An antibody Fv against an Acidiplasma HTH hxlR-type domain-containing protein

The binder covers a helical patch of the target, along with neighbouring strands and the loop between them.

Target sequence: MESDKRFQELINQINGKWDLIIVNMLKTGEFHFNELLKNINGITPKALSDSLKKLLAHGIIQKDIKNINPVNIVYKLTEKGNALINPINSLVNWQIQCDKKR

Starting Fv: VH: QVQLVQSGAEVKKPGSSVKVSCKASGGIISDYVISWVRQAPGQGLEWMGWIVNLLGLKNYAQKFQGRVIITADESSNTAYMELNSLKSEDTAVYYCAKPYSPDPENYDTLSGNGLDIWGQGTMVTVSS VL: DIVLTQTPLSLPVSLGDQASISCRSSQSVVASNGETYMHWYLQKPGQSPKLLIYKVSNRLSGVPDRFSGSGSGTDFTLKISRVEAEDLGVYFCSQVGEYLRHTFGAGTKLELK

Structure prediction before any mutation:
């Protein structure tokens, strides 16, 4: 009951098609919008924008302003976002182990 | 190619609010810096603020901070400027505009090019 | 805050004259990337402003080559080599600074003598 509610709350934060892909991309550092757009195959500017807004709202990522004239921004993981990397790796390992048994 | 079409003229009483719309055609409103500029009768141009909805960014001129709300709605391809607590000195033509973009697919840097596409303007009259 | 001072405020001309309009900023308008975001607009009666020149000297497509912009630092000039009837109206200079904040000059009315 309580654990089911907590799991649902977790999933609501990261259940979008692109959400965990973006988090995983950001593990290596900060990225500009166009860098994410270029490196995530098949994502559109709208889909990237929607996912970034969601991840920002849940405190998983943050924006940094690099310059103020002109305005230049990057995205990076927060402490909360960085904590998702090990769970993501565990999910990837689960998938790899399932493929080996084939 | 991009066109910005604004809502019609409004007459308002002091203390009320107005919400002016700016609908894009030939482009996607969320991808642009959309600036709002007003012009009182016989006066010059006054910048109010901007939005880039794709990047989740806004900025307001200090004079309007606390009274202006700039938003965009992707489903209707429309930006909005709402001005609250209207006074007679808010009587003006309100414009939306977007900057010239020689590289329209560069979302990384918001540079300060001039405003090349303007809406037709919306007259807002504040009177008792 | 940056203040843009345009001179003159009114410029009576005859058709065919050369016209020159000055815009001076209260401080440097050179951005951290070395660019100067100083722009010129023409507004005809009953119309929206039209961008003529962006970043000091770059003519927007469709702007006649009789229009030229120049300047650096705090002192900028718009010149019209041969004024035509379609050039009459109010000219505004503008700068874009930190956080894409815009400032406009008060305008220069180009009108027939």

HC and LC mark the binder's heavy and light chains, each numbered sequentially, and unprefixed residues are the target's. At the start, CDR-H2 reaches Phe33, Pro45 and Lys63, CDR-H3 spans the region from His32 and Asn34 to Val71, and the LC meets the loop from Ile68 to Pro70. All structures and effects on binding here come from computation, not experiment. The starting design serves as the first lead.

LC Glu98 rests against Ile68. Is a colleague right to expect that LC Glu98→Lys binds more poorly than the current lead? Yes, predicted binding is far weaker, and the edit is dropped. The variant cannot be placed reliably on the target. Charge reversal may be responsible, though the original contact does not explain the loss.

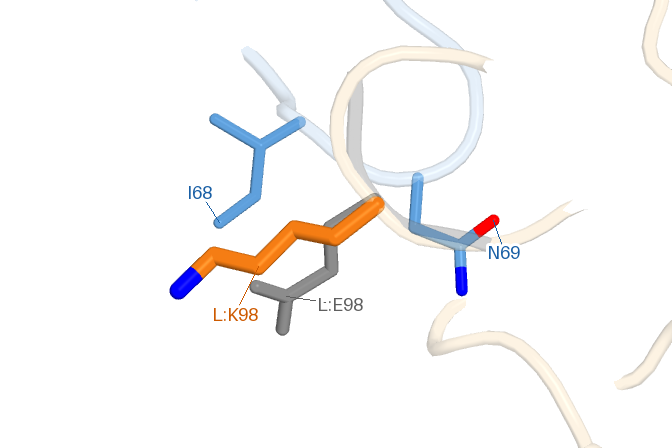
LC Glu98→Lys near Ile68 and Asn69, overlaid on the earlier pose, with the old side chain gray, the new one orange and target residues blue. Dashes in these pictures mark polar contacts in a single prediction; the text goes by what most predictions agree on, which may be fewer bonds.

HC Ser111 grazes Pro70, and LC Val96 grazes Asn69. What outcome is expected from HC Ser111→Trp with LC Val96→Gln? Binding is likely much impaired, so neither is kept. No dependable pose emerges. Tryptophan may crowd the target's loop, but the paired edits cannot be judged separately.

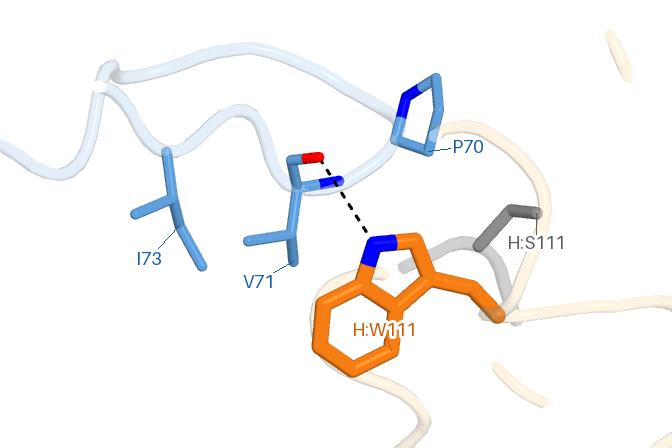
HC Ser111→Trp with Pro70, Val71 and Ile73.

HC Asp108 lies against His32 and Asn34 and hydrogen-bonds to the backbone of Phe33 and Asn34, while LC Ala31 touches Asn69. Does HC Asp108→Gly with LC Ala31→Leu make a stronger binder? No, it is predicted to be weaker and is set aside. Its pose is uncertain. Glycine has no side chain to accept hydrogen bonds, a plausible cost, although the larger leucine could also contribute.

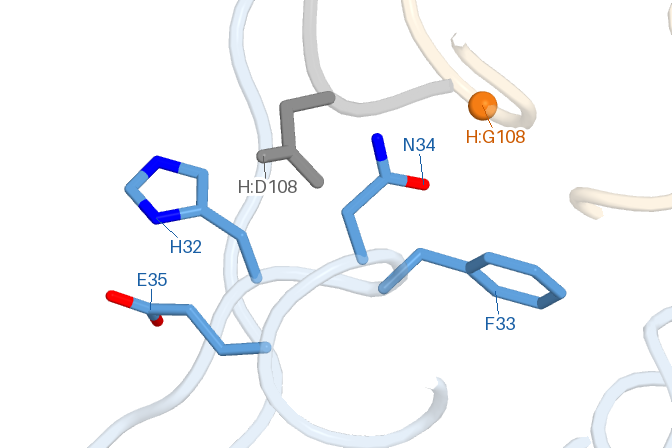
HC Asp108→Gly overlaid on the earlier pose, with His32, Phe33, Asn34 and Glu35.

HC Ser111 only brushes Pro70. Would ordering HC Ser111→Ala give a better binder? Yes, by prediction, and it becomes the current lead. Alanine makes no lasting target contact, so the contacts do not explain the gain. A small nonpolar residue may simply suit the shape of CDR-H3.

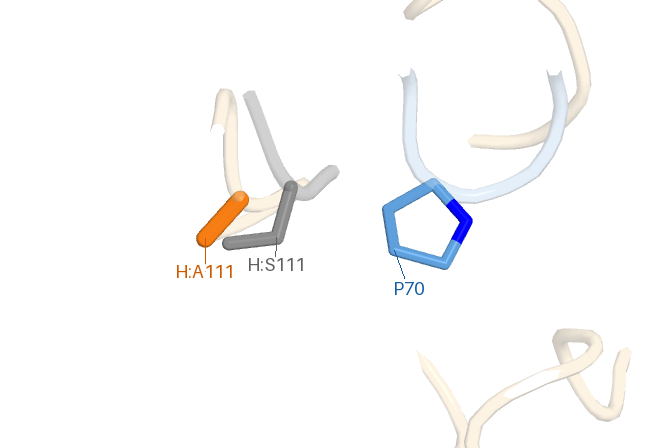
HC Ser111→Ala beside Pro70.

HC Leu110 packs against Val71, and their backbones hydrogen-bond. Does HC Leu110→Pro strengthen or weaken the modelled complex? It weakens it greatly and is discarded. No trustworthy pose is found. Proline lacks an amide hydrogen and restricts the backbone, so it probably disrupts the pairing with Val71.

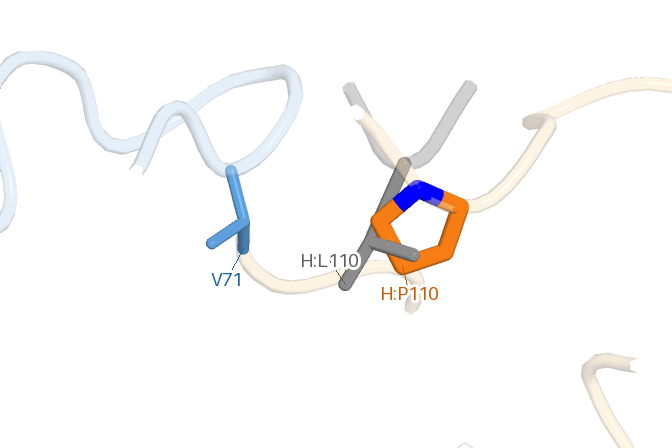
HC Leu110→Pro beside Val71.

In the current lead, HC Asp108 touches His32 and Asn34 and hydrogen-bonds to the Asn34 backbone. LC Tyr99 meets Ile68 through packing and a backbone hydrogen bond. Is a colleague right that HC Asp108→His with LC Tyr99→Phe should bind more poorly? Yes, predicted binding falls, and the lead stands. Phenylalanine keeps the Ile68 contacts and adds Ile65, whereas histidine retains only His32. Losing the hold on Asn34 is the likelier cause, though this step does not isolate it.

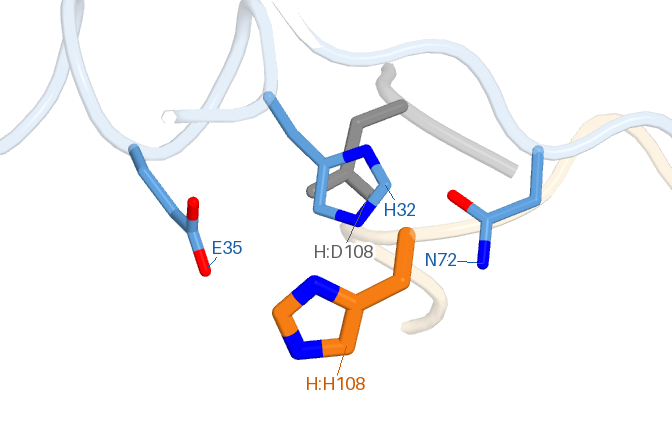
HC Asp108→His with His32, Glu35 and Asn72, the old binder overlaid on the new pose.

HC Tyr107 now nestles against Phe33, Leu37 and Pro45. What is the expected result of HC Tyr107→Gln? Binding is likely far poorer, and tyrosine stays. The variant has no reliable pose. A smaller, polar side chain probably covers this hydrophobic patch too poorly.

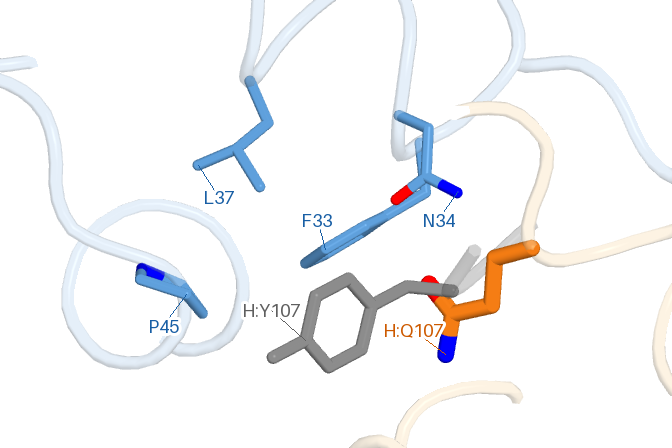
HC Tyr107→Gln with Phe33, Asn34, Leu37 and Pro45.

HC Asn53 and HC Leu55 make backbone hydrogen bonds to Lys53 and Lys63 respectively, and the leucine also touches Phe33. Is the variant with HC Asn53→Gly and HC Leu55→Ile a stronger binder? No, it is computed to be much weaker, and both edits are dropped. Those contacts all survive, and HC Glu74 even gains a salt bridge to Lys53, so they do not account for the result. Glycine's flexibility or isoleucine's branching might unsettle CDR-H2.

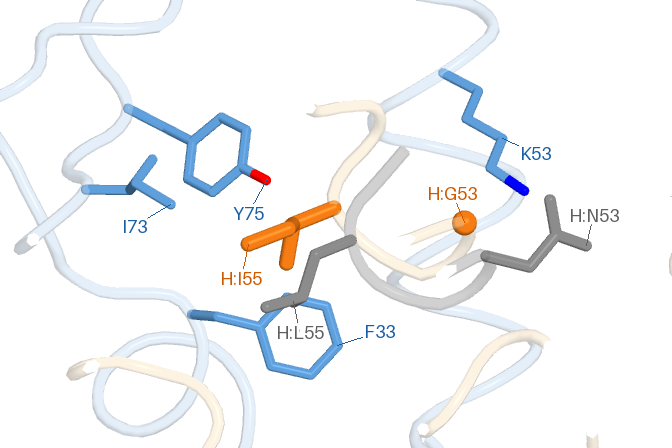
HC Asn53→Gly and HC Leu55→Ile with Phe33, Lys53, Ile73 and Tyr75.

HC Leu54 sits among Phe33, Pro45 and Ser49, with a backbone hydrogen bond to the serine. Would ordering HC Leu54→Glu give a better binder? No, the prediction is a far worse one, so leucine remains. The pose becomes uncertain. Burying a carboxylate against Phe33 and Pro45 is probably costly, despite the target's nearby lysines.

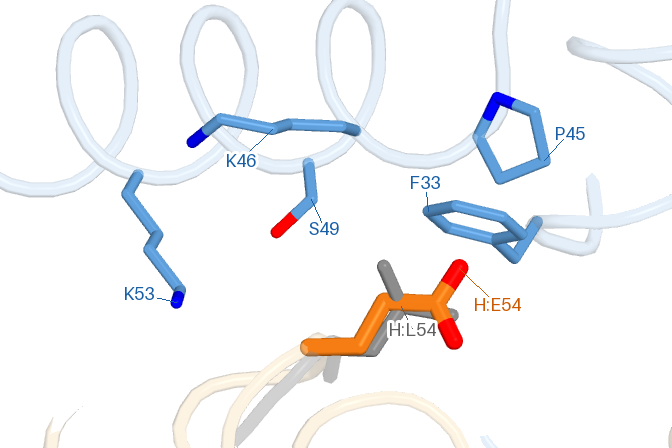
HC Leu54→Glu overlaid on the earlier pose, with Phe33, Pro45, Lys46, Ser49 and Lys53.

HC Tyr107 still contacts Phe33, Leu37 and Pro45. Does HC Tyr107→Arg strengthen or weaken the complex? It does neither in the prediction, and the current lead is unchanged. Arginine packs against Phe33 and hydrogen-bonds to Asn34. Its longer chain and flat guanidinium group may supply coverage that glutamine could not, so a ring appears not to be essential.

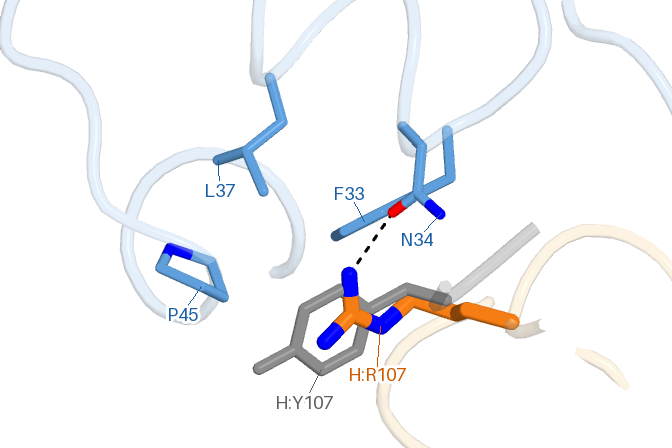
HC Tyr107→Arg with Phe33, Asn34, Leu37 and Pro45.

HC Pro99 has no persistent target contact, while HC Tyr107 occupies the Phe33 patch. Is a colleague right to expect poorer binding from HC Pro99→Leu with HC Tyr107→Phe? No, predicted binding is stronger, and both edits enter the current lead. Phenylalanine lies against Phe33 and Asn34 and makes a backbone hydrogen bond to Asn34, while leucine still makes no steady contact. The ring may fit better without its hydroxyl, or removing proline may relax CDR-H3, but neither edit can claim the gain alone.

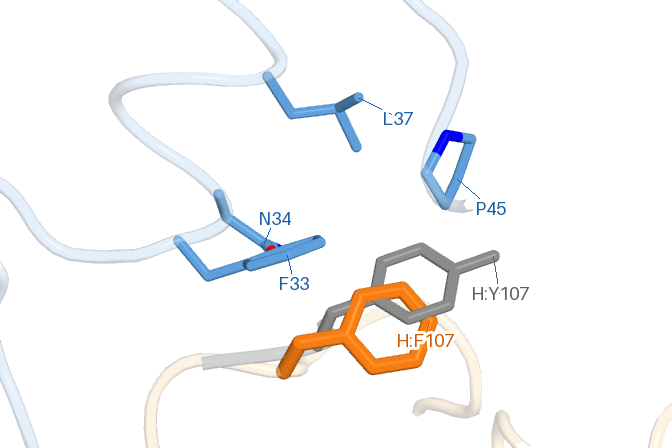
HC Tyr107→Phe with Phe33, Asn34, Leu37 and Pro45.

HC Asp108 now touches His32 and Asn34, hydrogen-bonds to the Phe33 and Asn34 backbone, and makes a backbone hydrogen bond to Asn72. HC Leu110 still pairs with Val71. What is expected of HC Asp108→Ile with HC Leu110→Tyr? Binding is likely severely impaired, and the pair is rejected. No convincing pose results. Isoleucine cannot replace the carboxylate's hydrogen bonds, and tyrosine may be too bulky beside Val71. Either could be responsible.

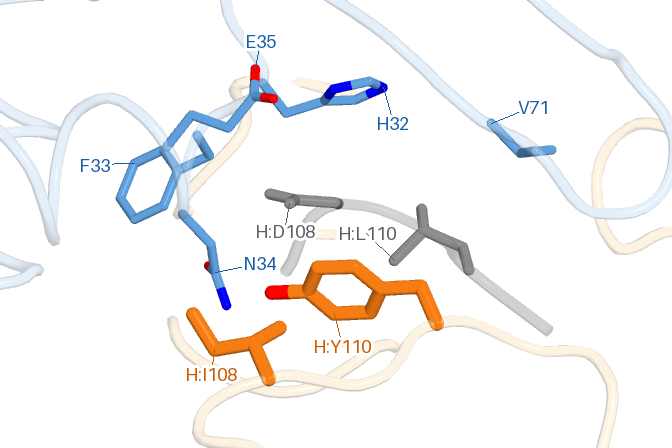
HC Asp108→Ile and HC Leu110→Tyr overlaid on the earlier pose, with His32, Phe33, Asn34, Glu35 and Val71.

LC Ala31 rests on Asn69. Is the LC Ala31→Gly variant a stronger binder? No, it is predicted to bind about as well, and alanine is retained. Glycine hardly reaches Asn69, but LC Tyr37 now packs against that residue, perhaps compensating for the missing methyl group.

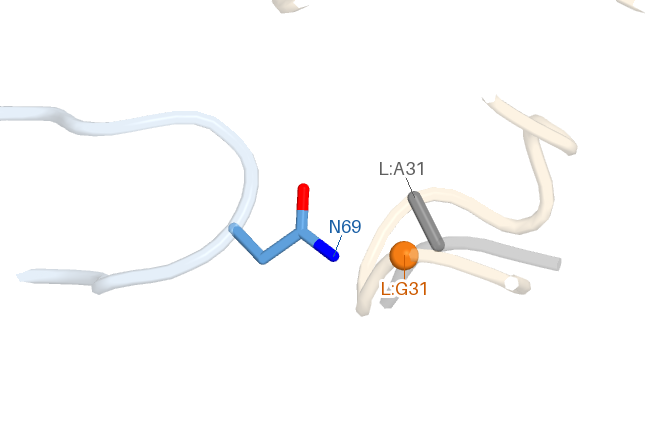
LC Ala31→Gly beside Asn69.

HC Asp31, in CDR-H1, makes no steady contact with the target. Would ordering HC Asp31→Arg give a better binder? Yes, the prediction improves, and this variant becomes the current lead. Arginine reaches Pro45, although HC Phe107 loses its backbone hydrogen bond to Asn34. No new salt bridge appears, so the benefit may come from the long side chain packing against the proline ring.

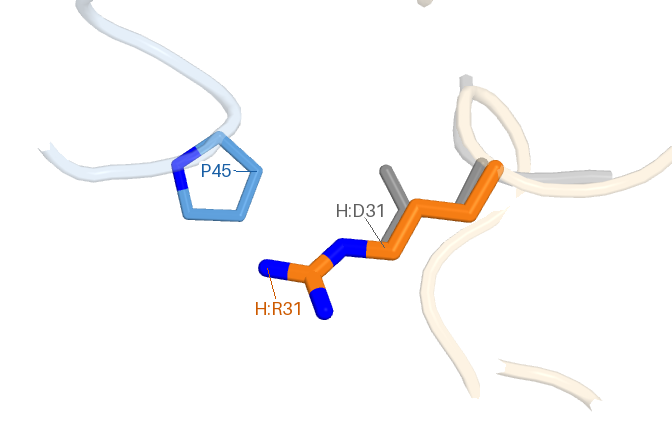
HC Asp31→Arg beside Pro45.

The best design overall carries HC Asp31→Arg, HC Pro99→Leu, HC Tyr107→Phe and HC Ser111→Ala, with the LC unchanged. It is predicted to bind far better than the start, and its interface is modelled with confidence.

Final Fv: VH: QVQLVQSGAEVKKPGSSVKVSCKASGGIISRYVISWVRQAPGQGLEWMGWIVNLLGLKNYAQKFQGRVIITADESSNTAYMELNSLKSEDTAVYYCAKLYSPDPENFDTLAGNGLDIWGQGTMVTVSS VL: DIVLTQTPLSLPVSLGDQASISCRSSQSVVASNGETYMHWYLQKPGQSPKLLIYKVSNRLSGVPDRFSGSGSGTDFTLKISRVEAEDLGVYFCSQVGEYLRHTFGAGTKLELK

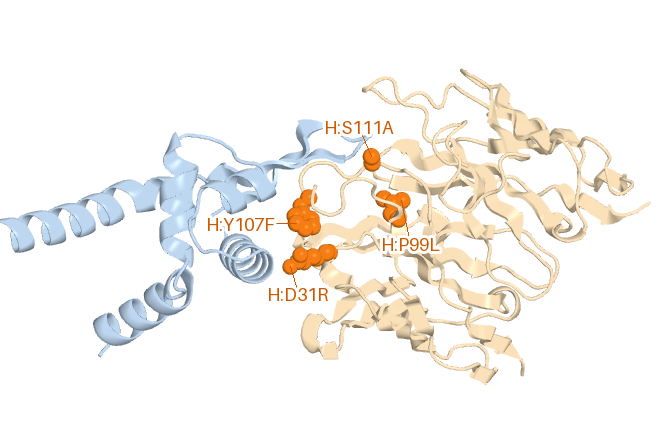
The final complex, with the target pale blue, the binder pale orange and side chains that differ from the start as orange spheres.

For this target, the predictions favor nonpolar cover over Phe33 and Pro45. That means leucine at HC 54 and a large side chain at HC 107, where phenylalanine appears in the best design and arginine matches tyrosine. Arginine at HC 31 extends the cover. They also favor keeping HC Asp108 against the Phe33 and Asn34 backbone, HC Leu110 paired with Val71, and HC Asn53 and HC Leu55 in CDR-H2, though much of this evidence comes from paired edits. Along the Ile68 to Pro70 loop, they favor glutamate at LC 98 and small residues at HC 111 and LC 31.

The single edits to avoid, by prediction, are glutamate at HC 54, glutamine at HC 107, proline at HC 110 and lysine at LC 98. Replacing HC Asp108 or adding bulk beside the target's loop also looks risky, although those changes were tried only in combination with others.